A nanobody against an Hpt domain

The surface this nanobody covers is largely helical. Oily leucine and isoleucine side chains lie exposed on it, with glutamates, a threonine and an asparagine around them. It belongs to our target, an Hpt domain-containing protein from Desulfobacterales. All structures here are modeled, so every effect on binding is a prediction rather than a measurement.

The target sequence is: MPMNLSNMAEKLGLDVKECEEILNLFIDTTVSDLDTLGRGIQDEDASLVVQSSHSIKGASANLGFQEISSAARGIEMKARQGILAGAREAADVIRHQLESLKEVRNP

The starting nanobody is: EVQLVESGGGVVQPGGSLRLSCVASRITVSDKVMAWYRQTPGNQRDWLATILSNGGTVYADSVKGRFTVSRDNAKNTVYLQMNSLRPEDTALYYCRDVFGNYWGQGTLVTVSS

Computed backbone of the complex, before any changes:
Amino acid sequence: MPMNLSNMAEKLGLDVKECEEILNLFIDTTVSDLDTLGRGIQDEDASLVVQSSHSIKGASANLGFQEISSAARGIEMKARQGILAGAREAADVIRHQLESLKEVRNP
Amino acid sequence: EVQLVESGGGVVQPGGSLRLSCVASRITVSDKVMAWYRQTPGNQRDWLATILSNGGTVYADSVKGRFTVSRDNAKNTVYLQMNSLRPEDTALYYCRDVFGNYWGQGTLVTVSS
């Protein structure tokens, strides 16, 4: 469900400008973490996948992005066991959700 | 009870530098969105800088390039490095756990010749 920047700011207890800057930062850092995660999958480096998915999980949870946080948590849990199966698909879900967040920024 | 204790304020000449510290208890700063604000008498608190749990940082236009927020997870401490200080930076500086809505007591910075 899309929401606008004003509604997000109210929900988070932020002014609109502060919220916009935090959203931009979250998007940029999560894209970077997803790139790192993708390299981890490609290189079969479970530790790198754990680190990047943990980062996404924490940031998204604090901002209330439940779908992103849940997908990142799933990746992290499996990666801690050395299991990377399904990680690419879950990362694609996160990337799709980021596109929706970009639309909140530019309604 | 969550406590945030700011320190490092003082009197400094224009163009000088100060580093503020915010030591936290009962929360883990690396799990939180932490921010710095300042307030002059009779005015609302102005947002300055935020550090996300993933380490990303964002700044208000008035301080970009002069102020840097960072943290030391081992010390459970958030910092604000303030460079090129100006008289208009004179204020009481607060740190905040943004979504927990906990504030410190503030530390006073005076920029005066």
């Amino acid at each position: 469900m899309p929401m606008n920047l004003s509604n997000m700011a109210e929900k988070l207890g932020l002014d609109v400008k502060e919220c916009e800057e935090i959203l931009n930062l979250f998007i940029d850092t999560t894209v970077s973490d997803l790139d790192t995660l993708g390299r981890g999958i490609q290189d079969e480096d479970a530790s790198l996948v754990v680190q990047s998915s943990h980062s996404i999980k924490g940031a998204s949870a604090n901002l209330g992005f439940q779908e992103i946080s849940s997908a990142a948590r799933g990746i992290e849990m499996k990666a801690r066991q050395g299991i990377l199966a399904g990680a690419r698909e879950a990362a694609d879900v996160i990337r799709h959700q980021l596109e929706s967040l970009k639309e909140v920024r530019n309604p | 009870e969550v406590q945030l204790v700011e320190s490092g304020g003082g009197v400094v000449q224009p163009g000088g530098s100060l580093r503020l510290s915010c030591v936290a208890s009962r929360i883990t700063v690396s799990d939180k969105v932490m921010a710095w604000y300042r307030q002059t008498p009779g005015n609302q608190r102005d947002w300055l800088a935020t550090i996300l749990s993933n380490g990303g940082t964002v700044y208000a236009d008035s301080v970009k390039g002069r102020f840097t927020v960072s943290r030391d997870n081992a010390k459970n401490t958030v910092y604000l490095q303030m460079n090129s200080l100006r008289p208009e930076d004179t204020a009481l500086y607060y740190c905040r756990d943004v979504f927990g809505n906990y504030w410190g007591q503030g530390t006073l910075v005076t920029v005066s010749s």

We number each chain sequentially, without an antibody numbering scheme. At the outset, the binder's CDR1 and CDR3 loops meet target Asn62, while CDR2 lies across target Glu21, Ile22, Leu25 and Thr29. From the binder's framework, Tyr37 hydrogen-bonds to target Glu18, and Trp47 rests against Glu18 and Glu21. Every replacement is made in the binder, and each mutant is compared with its parent, the best design so far.

We begin in CDR1, where Lys32 grazes target Asn62 and Val33 rests against it. Is predicted binding enhanced by K32S with V33A? Yes, it is, and this mutant becomes the parent. Ser32 and Ala33 only brush Asn62, so the contacts do not explain the gain, and we cannot say which replacement supplies it.

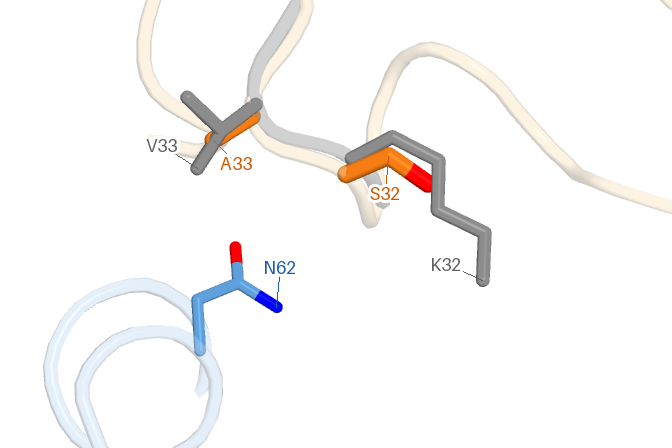
K32S and V33A beside target Asn62, with old side chains in gray, new ones in orange and target residues in blue. Here and below, any dashes link polar atoms that lie close in one sampled model; the description keeps to bonds found in a majority of the models.

In CDR2, Gly56 lightly touches target Leu25 and Thr29, and Thr57 just reaches Leu25. Would you expect G56Y with T57I to make a better or a worse binder? A far worse one, by prediction, and we keep the parent. The model cannot place the mutant reliably. Enlarging two neighbors at once may disturb the loop, but either could be responsible.

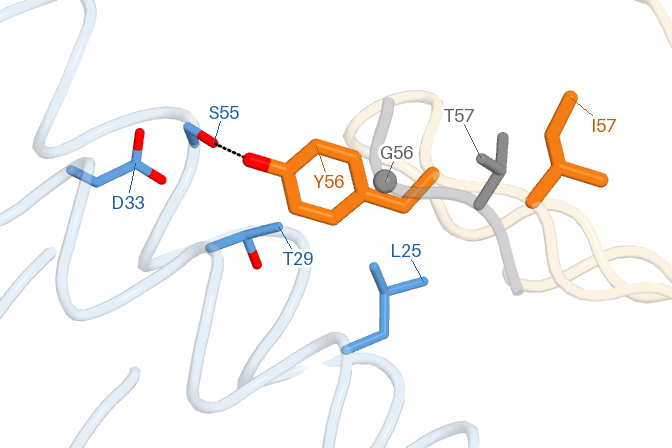
G56Y and T57I near target Leu25, Thr29, Asp33 and Ser55.

Take the same glycine, with its faint contact to Leu25 and Thr29. What does G56W alone do to binding? It strengthens predicted binding, and we carry it forward. Trp56 spreads over target Leu25, Phe26, Thr29 and Ala59, and its broad ring probably helps by covering this mostly nonpolar patch.

The binder also shifts. Its Trp47 now meets target Asp15 and Lys17, and its Thr50 hydrogen-bonds to Glu18. In exchange, Thr50 leaves target Ile22, binder Leu52 leaves Leu25, and the backbone bond between binder Asp31 and target Asn62 is lost.

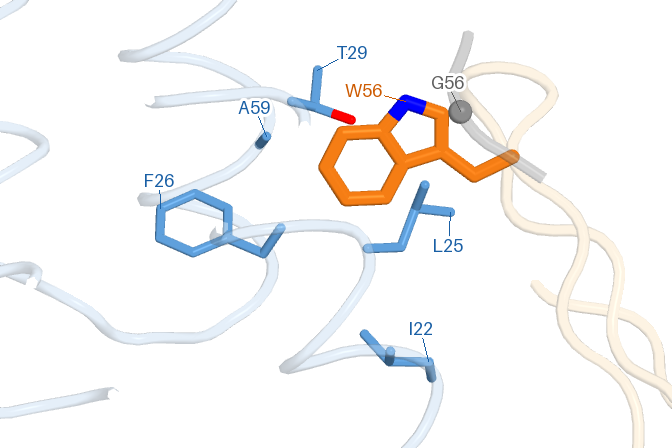
G56W with target Ile22, Leu25, Phe26, Thr29 and Ala59.

Now Trp56 covers that patch, and Ala35 in CDR1 skims target Glu18. Is the binder worse than its parent after A35N with W56I? Yes, it is predicted to bind far worse, with no dependable placement. Isoleucine is oily but cannot cover what the ring does, and asparagine may crowd position 35.

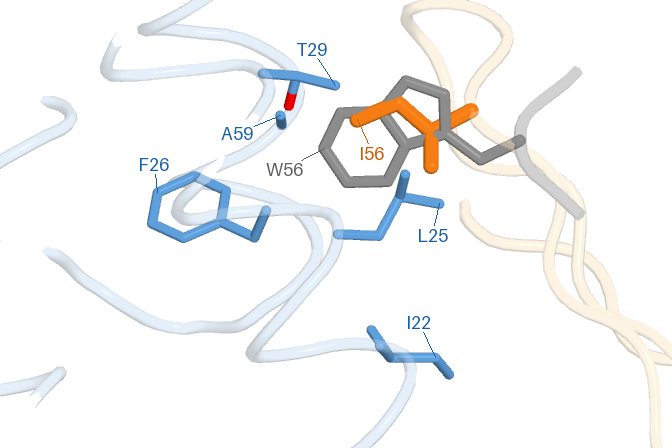
W56I with target Ile22, Leu25, Phe26, Thr29 and Ala59.

With Trp56 still on its patch and Thr57 at the edge of target Leu25, is binding enhanced by W56K with T57A? No, computed binding is greatly diminished, and the docking is uncertain. A charged lysine seems a poor partner for leucine and phenylalanine, although losing the threonine may matter too.

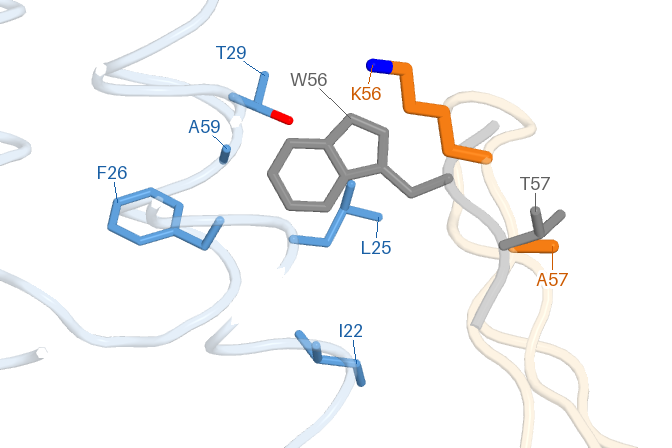
W56K and T57A, laid onto the parent's pose, with target Ile22, Leu25, Phe26, Thr29 and Ala59.

Start from the same two residues and the same contacts. Does W56V with T57A give a better or a worse binder? The prediction is far worse, again without a settled arrangement. Valine carries no charge, so charge cannot account for both results. The common features are the loss of the ring and of Thr57.

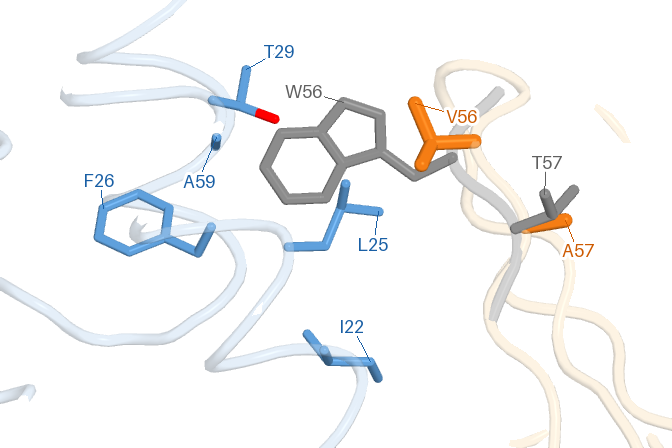
W56V and T57A, laid onto the parent's pose, with target Ile22, Leu25, Phe26, Thr29 and Ala59.

In this parent, Asn54 of CDR2 grazes target Ala59, and Phe99 of CDR3 leans on target Leu14. What does N54V with F99V do to binding? It sharply weakens predicted binding, leaving no trustworthy complex to inspect. Valine branches close to the backbone, which might strain either loop.

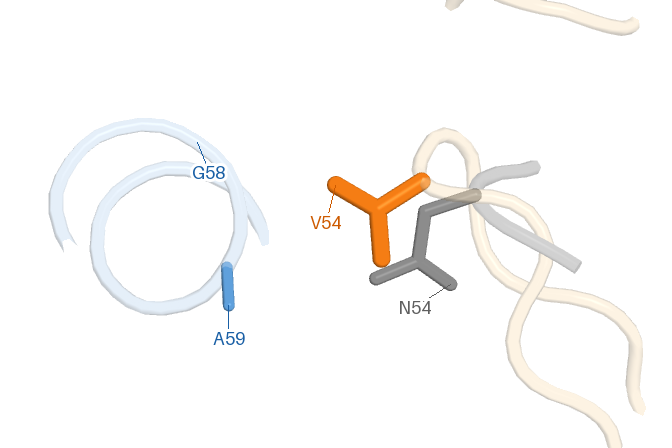
N54V beside target Gly58 and Ala59.

Consider both rings, Trp56 on the patch around target Leu25 and Phe99 against target Leu14. Is the binder worse after W56A with F99Y? Yes, it is expected to bind worse, and the parent stays. Ala56 retains only Leu25, while Tyr99 lies against target Asn62, Leu63 and Gly64.

As the binder moves, its Ala33 contacts Asn62 and forms a backbone hydrogen bond with it, and its Tyr37 settles against target Glu18. Trp47 loses target Asp15 and Lys17, and Thr50 loses its bond to Glu18. The new contacts apparently do not make up for those surrendered.

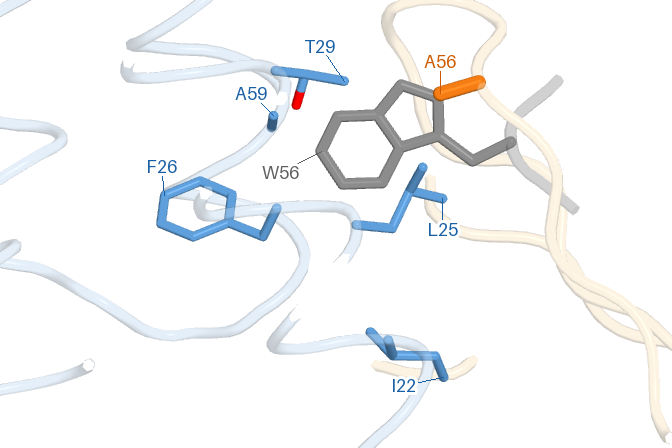
W56A with target Ile22, Leu25, Phe26, Thr29 and Ala59.

Elsewhere in CDR2, Thr50 presses against and hydrogen-bonds to target Glu18, and Leu52 sits against target Ile22. Is binding enhanced by T50N with L52P? No, modeled binding falls steeply, and the binder's position is unresolved. Asparagine may not reproduce the threonine's bond, and proline removes both a backbone hydrogen-bond donor and the leucine's reach.

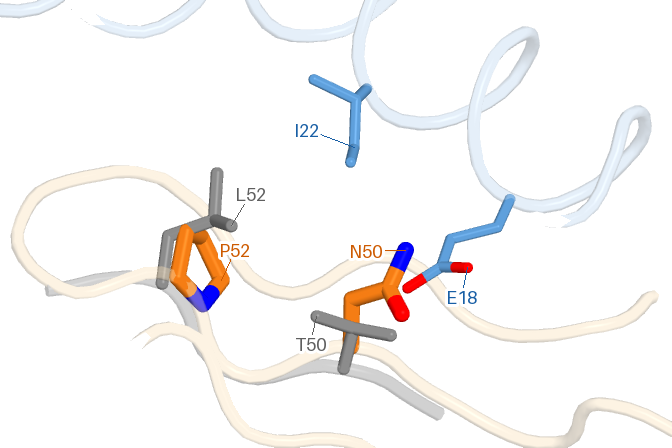
T50N and L52P, laid onto the parent's pose, with target Glu18 and Ile22.

Val98 in CDR3 makes glancing contact with target Gly13, Leu14 and Glu18. How would you judge V98I, as a better binder or a worse one? It is predicted to be worse, so we set it aside. Ile98 does fit against Leu14, which looks chemically sensible, and the contacts leave the loss unexplained. One possibility is competition with binder Phe99 for that leucine.

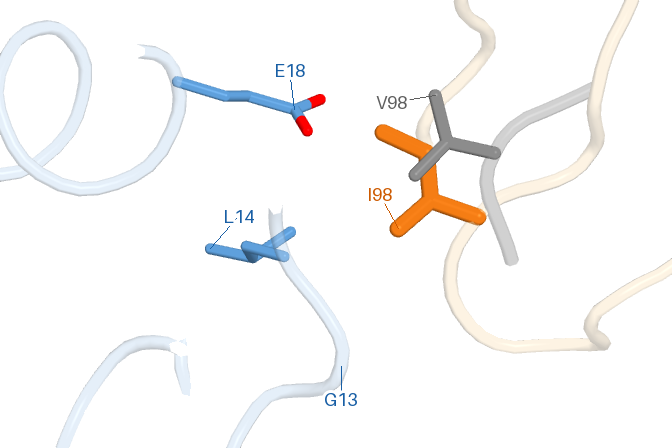
V98I with target Gly13, Leu14 and Glu18.

Arg96 in CDR3 hydrogen-bonds to the backbone of target Gly13, while Trp56 holds the patch around Leu25. What does W56Y with R96Y do to binding? Predicted binding weakens greatly, and no reliable complex emerges. Tyrosine keeps a ring at 56, but at 96 it probably cannot replace arginine's long reach to the backbone. Both mutants with Tyr56 carry another replacement, so neither settles its merit.

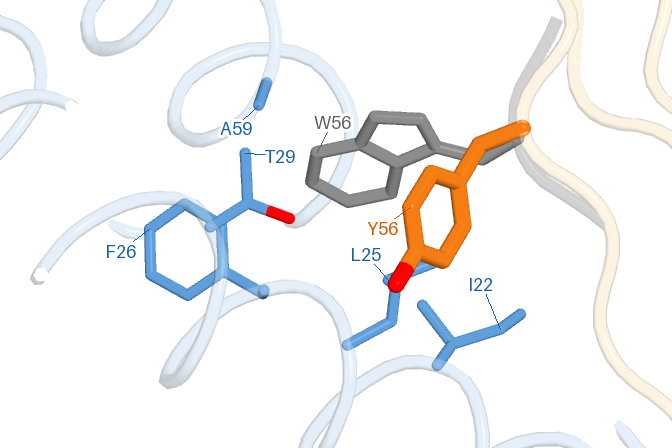
W56Y, laid onto the parent's pose, with target Ile22, Leu25, Phe26, Thr29 and Ala59.

Return to Thr50, bonded to target Glu18, and Thr57, skimming target Leu25. Is the binder worse after T50M with T57F? Yes, far worse in the model, which cannot dock it with confidence. Methionine has no hydroxyl to offer the glutamate, and both new side chains may need more room than is available.

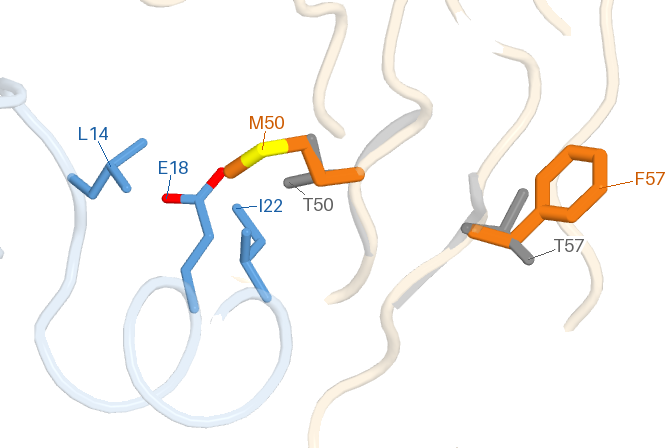
T50M and T57F, laid onto the parent's pose, with target Leu14, Glu18 and Ile22.

Ala35 and Asn54 have only marginal contacts, with target Glu18 and Ala59 respectively. Is binding enhanced by A35W with N54S? No, it is predicted to be much diminished, and the placement is doubtful. Both mutants that enlarge position 35 fare badly, suggesting tight space there, though each changes something else as well.

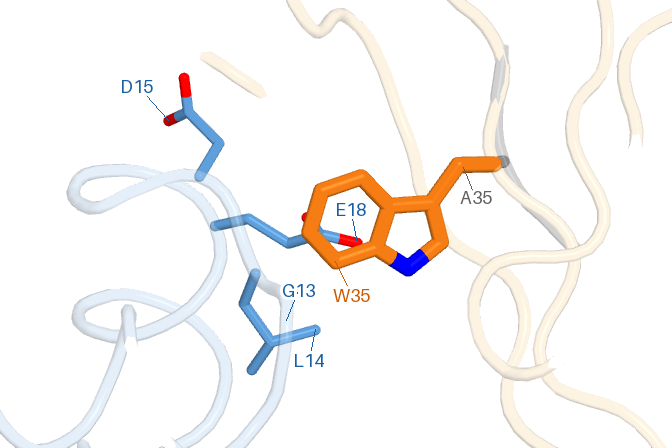
A35W, laid onto the parent's pose, with target Gly13, Leu14, Asp15 and Glu18.

Tyr59 in CDR2 brushes target Glu21, and Phe99 rests against target Leu14. Do Y59R and F99S make a better or a worse binder? A far worse one is predicted, with no clear way of sitting on the target. Arginine might in principle pair with the glutamate, but we have no evidence that it does. Small, polar serine probably offers little to the leucine.

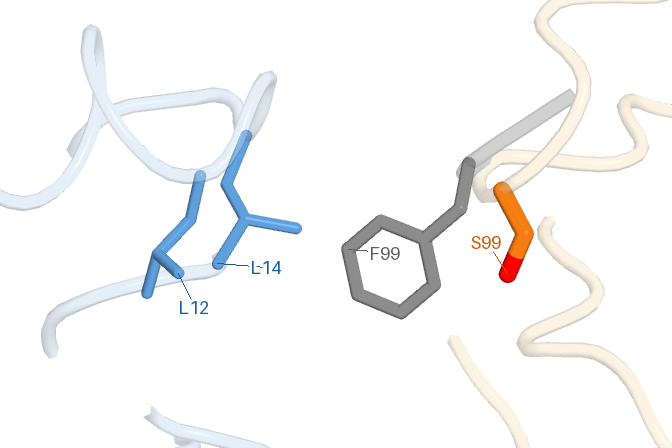
F99S, laid onto the parent's pose, with target Leu12 and Leu14.

Leu52 lies against target Ile22, and its neighbor Ser53 just reaches target Asn62. What does L52F with S53D do to binding? It severely weakens computed binding, and the model finds no convincing fit. A rigid ring may suit the space less well than leucine, or the aspartate may bring a charge without a partner.

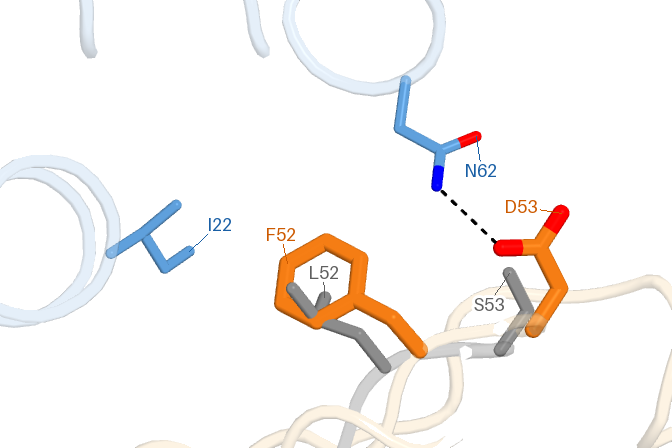
L52F and S53D with target Ile22 and Asn62.

Back in CDR3, Val98 grazes target Gly13, Leu14 and Glu18, and Phe99 leans on Leu14. Is the binder worse after V98I with F99P? No, it is predicted to bind better, and it becomes the parent. Ile98 takes Leu14, and Pro99 meets target Asn62. The binder shifts, restoring its Asp31 backbone bond to Asn62 and its Thr50 contact with Ile22, and bringing Tyr37 against Glu18. Trp47 gives up target Asp15 and Lys17, and Thr50 its bond to Glu18.

Since V98I alone is unfavorable, the proline makes the difference in this pair. It may shape the loop while leaving Leu14 to the isoleucine, though we have not seen F99P by itself.

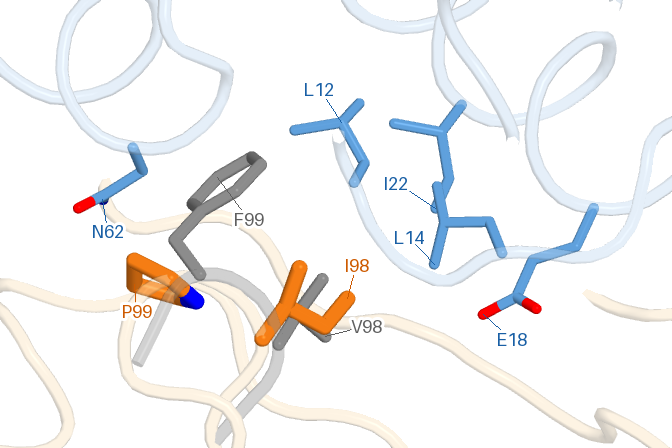
V98I and F99P, with the old binder laid onto the new pose, beside target Leu12, Leu14, Glu18, Ile22 and Asn62.

In this parent, Ala33 touches target Asn62 only lightly, and Trp56 lies against target Leu25, Asp28 and Thr29. Is binding enhanced by A33L with W56P? Yes, predicted binding is greatly enhanced, and we keep both. Leu33 fits against Asn62, and Pro56 against Leu25 and Thr29. Binder Asn54 trades a hydrogen bond to target Thr29 for one to Ser55. Leucine plausibly fills space while proline stiffens CDR2, but we cannot divide the credit. A large ring at 56 is evidently not essential here.

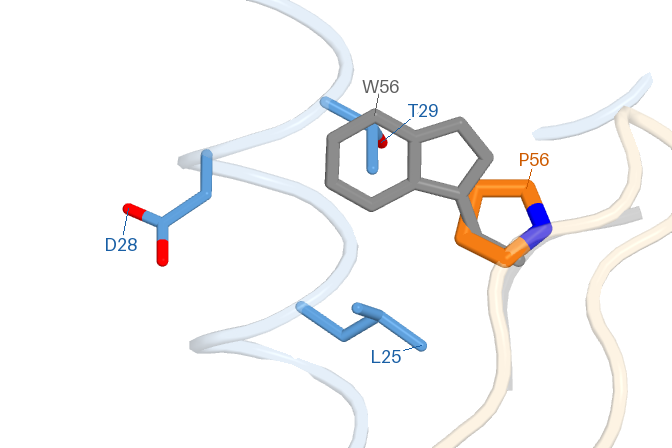
W56P with target Leu25, Asp28 and Thr29.

That mutant is the best design overall, with a confidently modeled interface and far better predicted binding than the start. Its net replacements are K32S, V33L, G56P, V98I and F99P.

Its sequence is: EVQLVESGGGVVQPGGSLRLSCVASRITVSDSLMAWYRQTPGNQRDWLATILSNGPTVYADSVKGRFTVSRDNAKNTVYLQMNSLRPEDTALYYCRDIPGNYWGQGTLVTVSS

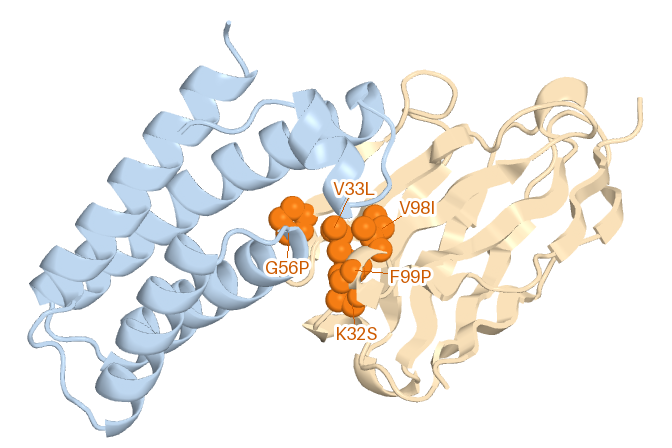
The final complex, with the target in pale blue, the binder in pale orange and side chains that differ from the start as orange spheres.

So what does this target want? The predictions favor mostly compact, nonpolar cover for its exposed oily residues: binder Leu52, Pro56 and Val58 at target Leu25, Thr50 at Ile22, and Ile98, accompanied by Pro99, at Leu14. Target Asn62 is held by binder Leu33 and Pro99 and a backbone bond with Asp31.

Around these, the favored design keeps polar partners. Binder Ser53 bonds to the backbone of target Ala59, Asn54 to Ser55, and Arg96 to the backbone of Leu12 and Gly13. In the framework, Tyr37 bonds to target Glu18, and Trp47 covers Glu18 and Glu21.

The predictions discourage Ile98 beside Phe99. More tentatively, because the evidence comes from paired replacements, they discourage enlarging Ala35, disturbing Thr50, Leu52, Asn54, Thr57 or Arg96, putting lysine, valine, isoleucine or tyrosine at 56, and putting serine or valine at 99.